The starting design was a 71-residue minibinder that laid two helices against a DUF551 domain-containing protein from Dorea. All structures and binding outcomes described here were computed, and none was measured.

Target sequence: MDKTYAPIENKSQEKIKVESIDIVVTGPKEKPYYAIKYRKVGSNDDCIGYGSYTLEYVLEWKEQCFELIEQENNDFGKWIPCSERLPKDRQIVVADIECGIEDRMCIFAYFKIVDHMEHWINANTGFPVLANVVQWTPLPELYREEQ

Starting binder sequence: QSLSPLERIKAFVYRDQQIFAAILAVRKEMEEKKNGPGAEKAKLEQDLKQLRAELRKNREDFDNFLEKLAQ

Backbone model:
Amino acid sequence: MDKTYAPIENKSQEKIKVESIDIVVTGPKEKPYYAIKYRKVGSNDDCIGYGSYTLEYVLEWKEQCFELIEQENNDFGKWIPCSERLPKDRQIVVADIECGIEDRMCIFAYFKIVDHMEHWINANTGFPVLANVVQWTPLPELYREEQ
Amino acid sequence: QSLSPLERIKAFVYRDQQIFAAILAVRKEMEEKKNGPGAEKAKLEQDLKQLRAELRKNREDFDNFLEKLAQ
């Protein structure tokens, strides 16, 4: 697997334009490694960019350095029921979980399929989510709008 | 400058977790004091209702924010 760091642009805010971008998790369960997987506009190849053991740094880098060019896949800004569709393998999302009878809570999580077992993993802790995940929403794609 | 959409989502998600941690703390105290005075039990029940209202409000704000992002 190629690991390529995208440079931080200190003066210019020209972002890398991509057709797809995800944060993916690799490495052992007790020490997960988070990396940006993307495909540049017009490229046939996926690239692996910046990675870190600290999810917050990867999330921040993704926002600072990439602009997702809108495709016909319009999941952004929507809660997607798990009964309808699950996210891509190891895609980091916001998951809405049931916490007891009347309580719900949001977490950052990813979905993983191993040997026909469906696993939600808490992205901050690396442990399985034991609660029922009801729905999820992808991370925002408004990075192409300038600030 | 203003907060990015991702920074706002992080704030909503972590606020949910903070409120839920407080709910768990109140539920633990309610169990520890289940045989205690009625006034103390009533106070804890009120605290729990208030925390659940805060959780609902945060989720309403988050849902509204997501709807704006989808436009």

In the binder's first helix, Leu6, Ile9, Val13 and Phe20 followed a path from the target's Leu59, past Phe108 and Val94, to Met105. The binder's Asp16 and Gln17 hydrogen-bonded to the backbone of target Cys106. The second helix set Phe62 and Leu66 against the target's Trp79, while binder Lys10, Arg52 and Arg59 formed salt bridges with target Glu56, Asp103 and Asp96, respectively. Each variant was made from, and compared with, the best design so far, called the reference.

When Val13→Leu was applied to the binder, predicted binding went down. Leucine touched the same target residues as valine (Val94, Cys106, Ile107 and Phe108), but the binder's Phe62 lost its hold on Val94 and Cys106, and its Tyr14 left Phe108. Despite new contacts elsewhere, the larger side chain seemed to crowd out its neighbors.

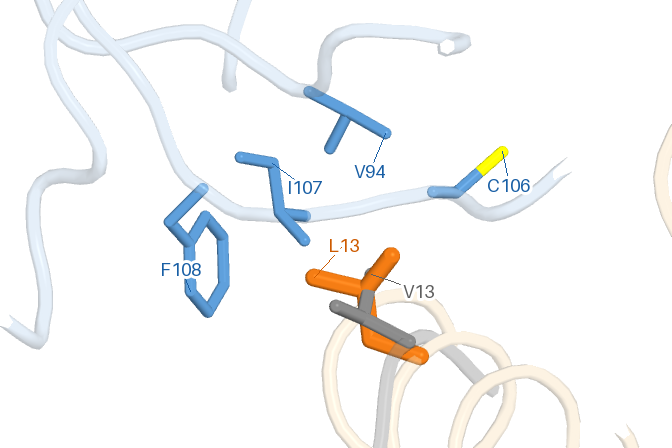
Val13→Leu beside target Val94, Cys106, Ile107 and Phe108, with the old side chain gray, the new one orange and the target's residues blue. Each close-up shows one of several predicted models, with close polar atoms joined by dashes; the text follows the consensus of the predictions, so the two can differ.

As for Phe62→Met, modelled binding got worse. The phenyl ring had spanned the target's Trp79, Val94 and Cys106, whereas methionine reached only Trp79. A flexible, narrow chain was probably a poor substitute for a broad ring on this hydrophobic patch.

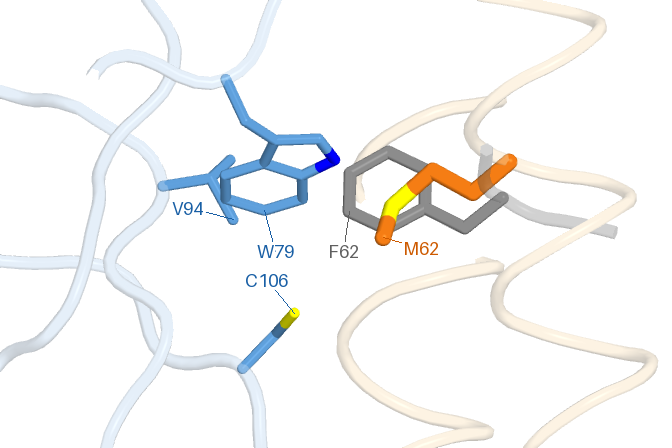
Phe62→Met with target Trp79, Val94 and Cys106.

Applied together, Ser2→Phe, Leu6→Gln and Arg59→Glu strongly disfavored binding in the prediction. Position 2 had no stable contact either way. Gln6 left the target's Leu59 and Glu63 for Pro140 and Leu142, and Glu59 gave up the salt bridge to target Asp96, merely grazing Arg104 and Met105. Both the polar replacement for leucine and the charge reversal were plausible causes, but their effects could not be separated.

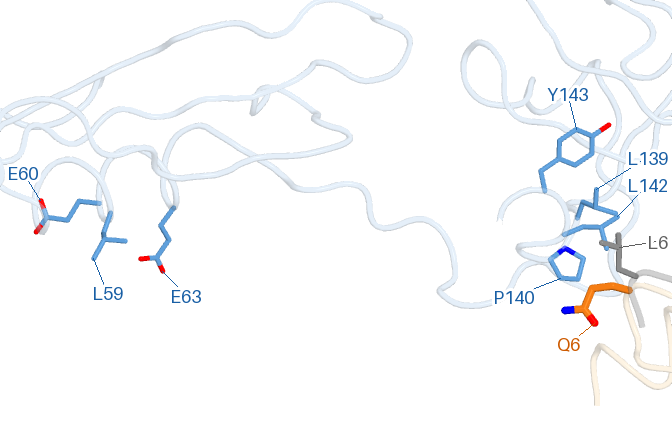
Leu6→Gln among target residues including Leu59, Glu63, Pro140 and Leu142.

For Lys10→Tyr, Tyr14→Arg and Asp63→Trp, the computed verdict was far worse. Tyr10 still lay against the target's Phe108 but could not replace the salt bridge to Glu56, and Arg14 lost tyrosine's contact with Phe108. Trp63 exchanged a hydrogen bond to target Trp79 for packing against it. Any of these losses might have contributed.

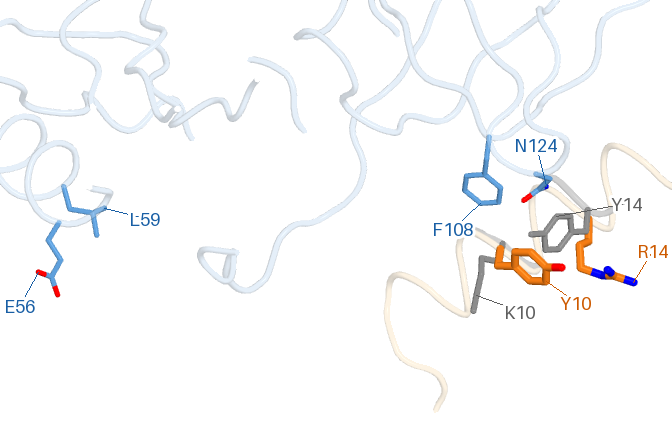
Lys10→Tyr and Tyr14→Arg near target Glu56, Leu59, Phe108 and Asn124.

According to the model, Gln17→Asn probably lowered affinity. The shorter amide kept both the contact with target Met105 and the hydrogen bond to the Cys106 backbone. However, binder Val13 lost Ile107 and Tyr14 lost Phe108, suggesting that the helix had adjusted to keep the bond within reach.

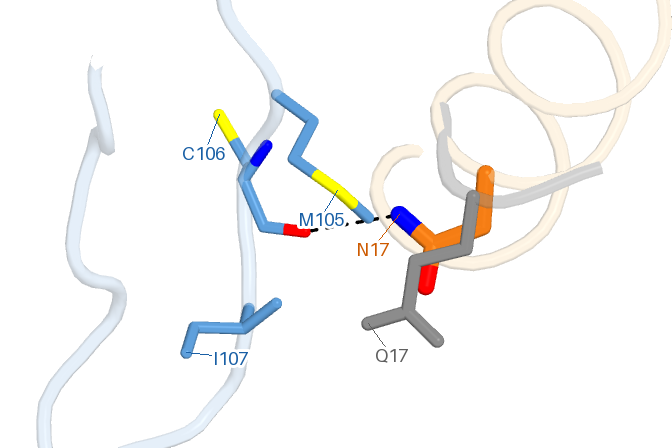
Gln17→Asn alongside target Met105, Cys106 and Ile107.

When Gln17→Asn was combined with Phe20→Ile and Arg59→Phe, predicted binding stayed flat. Asn17 behaved as before, and Ile20 retained the target's Cys99 and Met105 but not Asp103. Phe59 traded the salt bridge for packing on target Trp79 and Cys106, while binder Asp16 gained contact with Met105 and Cys106. Since Asn17 alone had been unfavorable, the other changes apparently compensated.

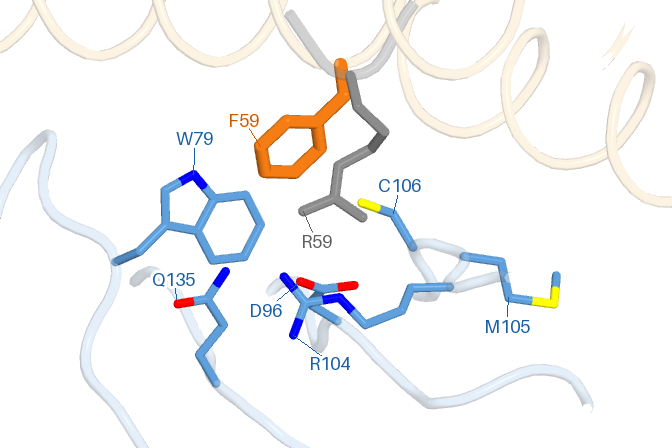
Arg59→Phe among target residues including Trp79, Asp96, Arg104 and Cys106.

With Tyr14→His, Asp16→Glu and Arg59→Trp, modelled binding stayed about where it was, although the binder shifted its pose. His14 lost the target's Phe108, Glu16 kept the backbone hydrogen bond while packing on Met105 and Cys106, and Trp59 left Asp96 to lie against Arg104. New contacts with target Glu102 and Asp103 may have offset those that binder Val13 and Gln17 gave up.

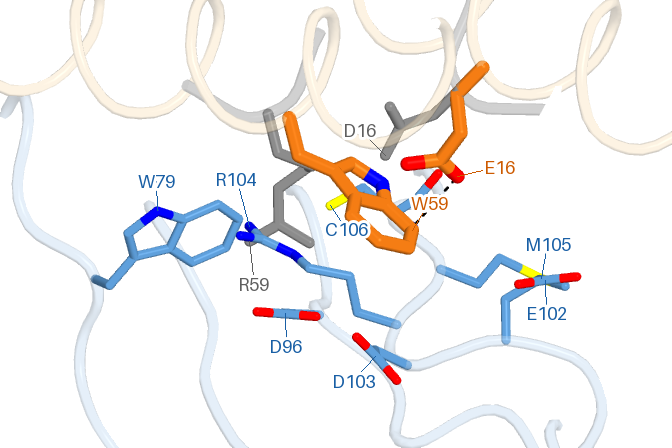
Arg59→Trp and Asp16→Glu near target Trp79, Asp96, Arg104, Met105 and Cys106.

Introduced into the reference, Leu69→His was predicted to disfavor binding. Both side chains rested on the target's Phe76, so the contacts did not explain the difference. The more polar imidazole may simply have been a poorer partner for that ring.

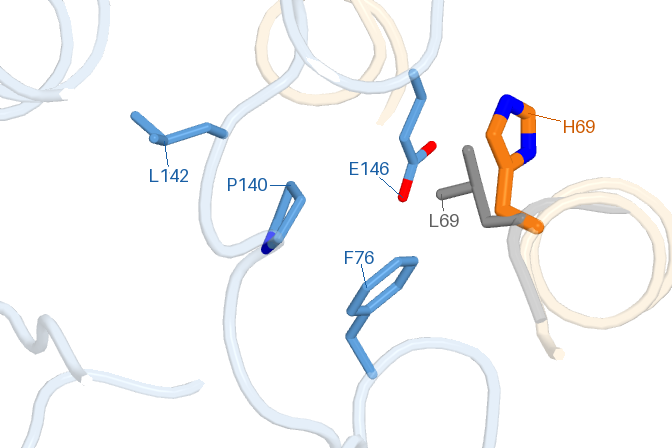
Leu69→His with target Phe76, Pro140, Leu142 and Glu146.

For Ala11→Leu, Phe20→Met and Arg27→Lys, the computed call was better, and this variant became the reference. Position 11 made no lasting contact before or after, and Met20 covered the same target residues as phenylalanine: Cys99, Asp103 and Met105. Lys27 formed a salt bridge with Asp103, which arginine had only brushed. That bridge was an appealing explanation, but no change was tested alone, and Arg27 had made the same bridge in some less favorable variants.

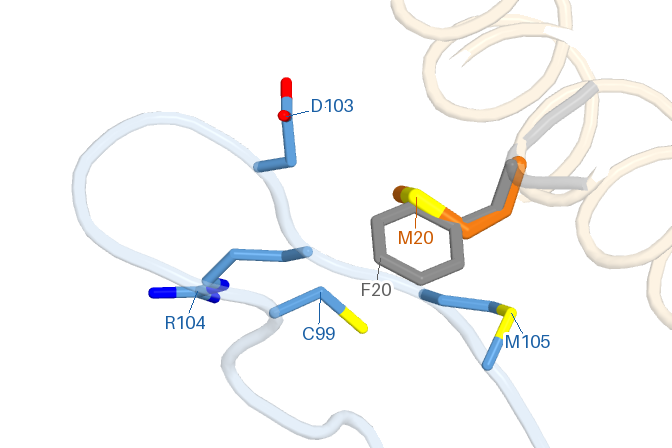
Phe20→Met against target Cys99, Asp103, Arg104 and Met105.

By the model's estimate, Ile23→Val probably did not alter affinity. Either residue only skimmed the target's Asp103, so removing a methyl group at this margin seemed to cost little. The reference was retained.

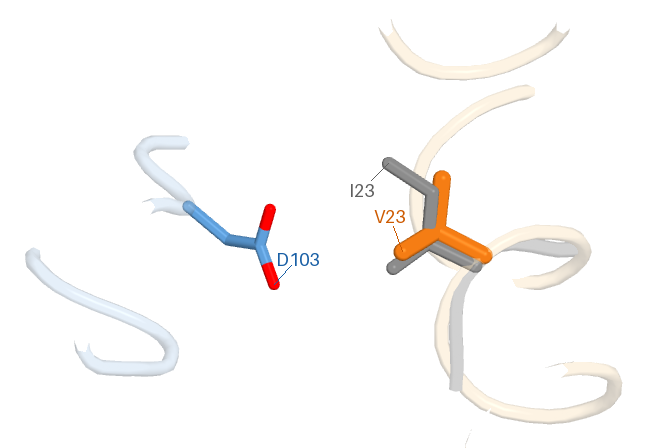
Ile23→Val near target Asp103, with the old binder superimposed on the new pose.

When Ile9→Trp, Met20→Trp and Leu69→Thr were applied, predicted binding fell sharply, and the binder could no longer be placed reliably. Ile9 had fitted against the target's Phe108 and Pro140, and Met20 against the stretch from Cys99 to Met105, while Leu69 in this reference only grazed Gly77. The bulky indoles may have overfilled their sites, but without a dependable structure this remained conjecture.

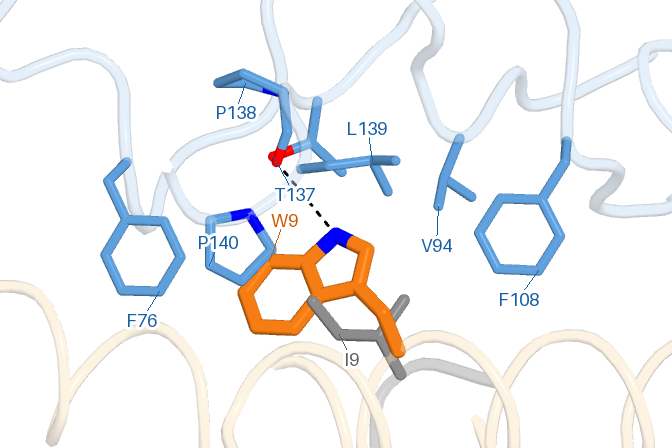
Ile9→Trp among target residues including Val94, Phe108, Leu139 and Pro140.

In the case of Phe62→Val, modelled binding got much worse. Valine made no persistent contact with the target, forfeiting Trp79, Val94 and Cys106. Phenylalanine, methionine and valine thus formed a series in which shrinking coverage of the patch tracked poorer predictions, implying that hydrophobicity without sufficient size was inadequate.

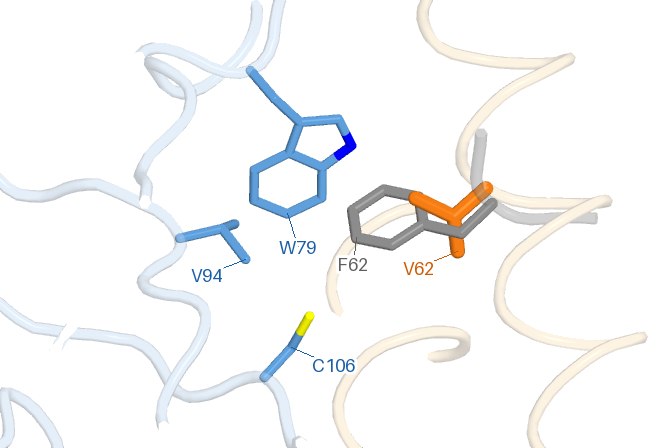
Phe62→Val with target Trp79, Val94 and Cys106.

Applied to the reference, Ile9→Val was essentially neutral for predicted binding and was not kept. Valine preserved the contacts with the target's Phe108 and Pro140, so a smaller branched side chain appeared sufficient here.

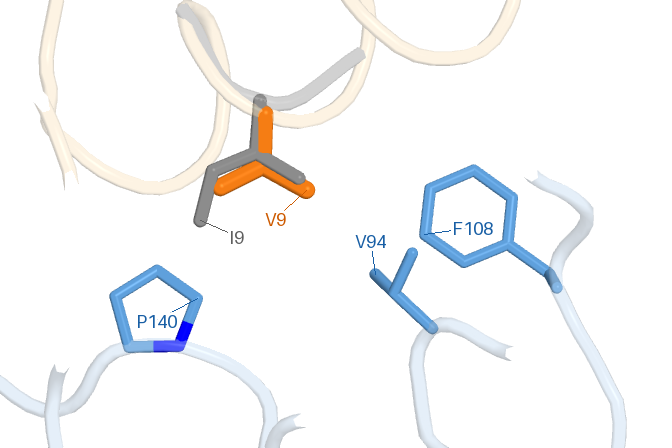
Ile9→Val beside target Val94, Phe108 and Pro140, with the old binder superimposed on the new pose.

For Asp16→Ser, the computed verdict was better, and the change joined the reference. Serine kept the hydrogen bond to the target's Cys106 backbone and added packing on Met105, while binder Met20 gained contact with Arg104. A small, neutral hydroxyl may have allowed a closer fit while avoiding the cost of partly burying a carboxylate.

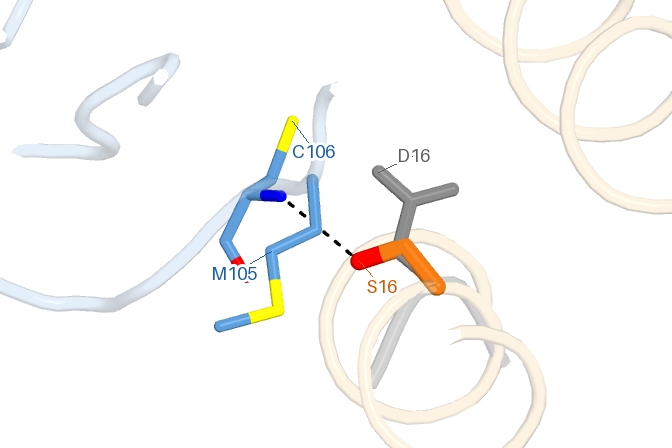
Asp16→Ser beside target Met105 and Cys106, with the old binder superimposed on the new pose.

The model indicated that Glu45→Ala, Glu54→Met and Asp63→Thr together probably left affinity unchanged, and they were not carried forward. Positions 45 and 54 did not engage the target in either form. Thr63 preserved the hydrogen bond to target Trp79, which therefore did not seem to need a charged partner, although binder Arg59 lost a contact it had acquired with that ring.

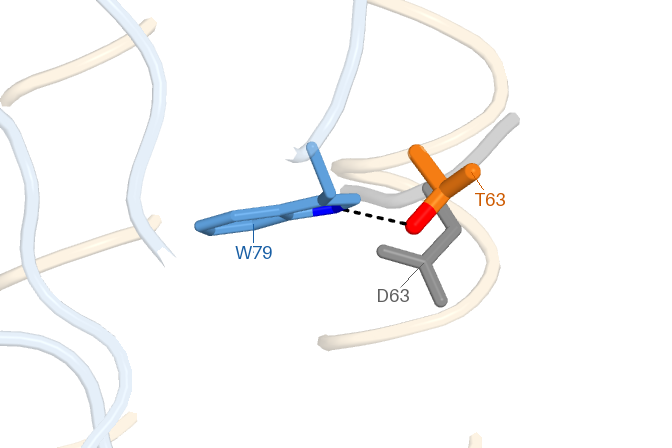
Asp63→Thr next to target Trp79.

When Arg59→Met was applied, predicted binding dropped steeply, and no trustworthy bound arrangement emerged. Arginine had lain against the target's Trp79 and paired with Asp96, despite the like charge of nearby Arg104. Methionine could not form that salt bridge, but neither could phenylalanine or tryptophan, which had been tolerated alongside other changes. Loss of charge was therefore an incomplete explanation.

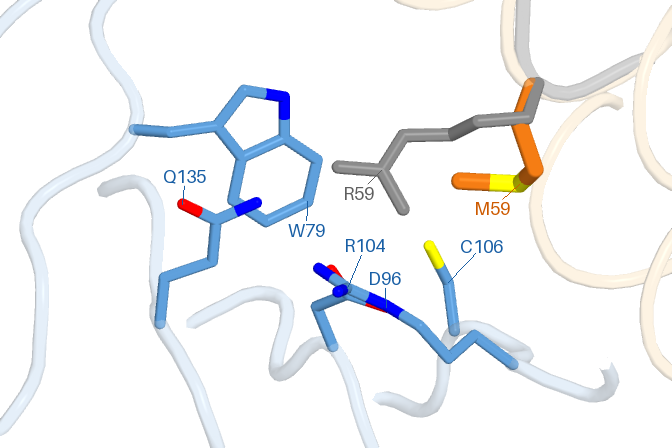
Arg59→Met near target Trp79, Asp96, Arg104 and Cys106, with the variant superimposed on the earlier design's pose.

As for Arg59→Lys, modelled binding stayed about the same, and arginine was retained. Lysine packed on the target's Trp79 without bridging to Asp96, and the close approach to Arg104 also disappeared. The salt bridge thus seemed dispensable, perhaps because a repulsion was relieved with it. Why methionine fared so poorly remained unclear.

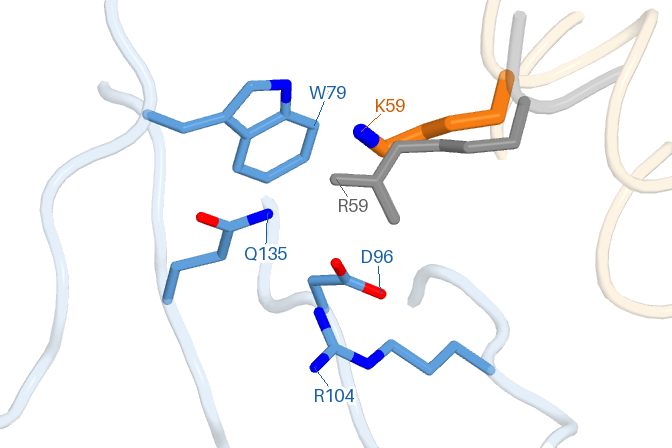
Arg59→Lys near target Trp79, Asp96, Arg104 and Gln135.

The best design overall carried Ala11→Leu, Asp16→Ser, Phe20→Met and Arg27→Lys. It was predicted to bind better than the starting design, with a confidently modelled interface.

Final binder sequence: QSLSPLERIKLFVYRSQQIMAAILAVKKEMEEKKNGPGAEKAKLEQDLKQLRAELRKNREDFDNFLEKLAQ

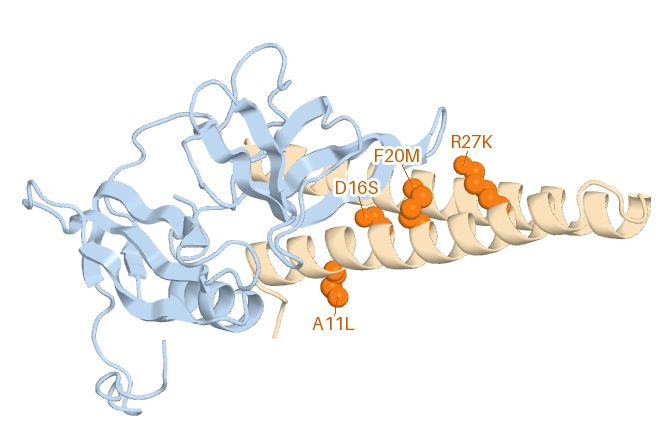
The whole final complex, with the target pale blue, the binder pale orange and the side chains that differ from the start as orange spheres.

Taken together, the predictions favored a closely fitted hydrophobic center over the target's Trp79, Val94, Cys106 and Phe108. Binder position 62 did best with a broad aromatic ring, position 13 with compact valine, and position 9 with isoleucine or valine. At the end of the second helix, leucine at 69 was preferred to histidine against target Phe76. Along the target's Met105 and Cys106, the preferred backbone partners were a small, neutral serine at binder position 16 and the longer amide, glutamine, at 17.

Around this center, the best design placed Met20 over target Met105, Lys10 opposite Glu56, and Lys27 and Arg52 opposite Asp103, although their individual contributions were not isolated. Binder position 59 accepted arginine or lysine, and aromatic residues in combination with other changes, while aspartate or threonine at 63 could hydrogen-bond to target Trp79. The predictions argued against shrinking Phe62, enlarging Val13, shortening Gln17 on its own or placing methionine at 59. More tentatively, because these changes came in groups, they warned against tryptophan at 9 or 20, glutamine at 6, an acid at 59 and giving up the salt bridge from Lys10.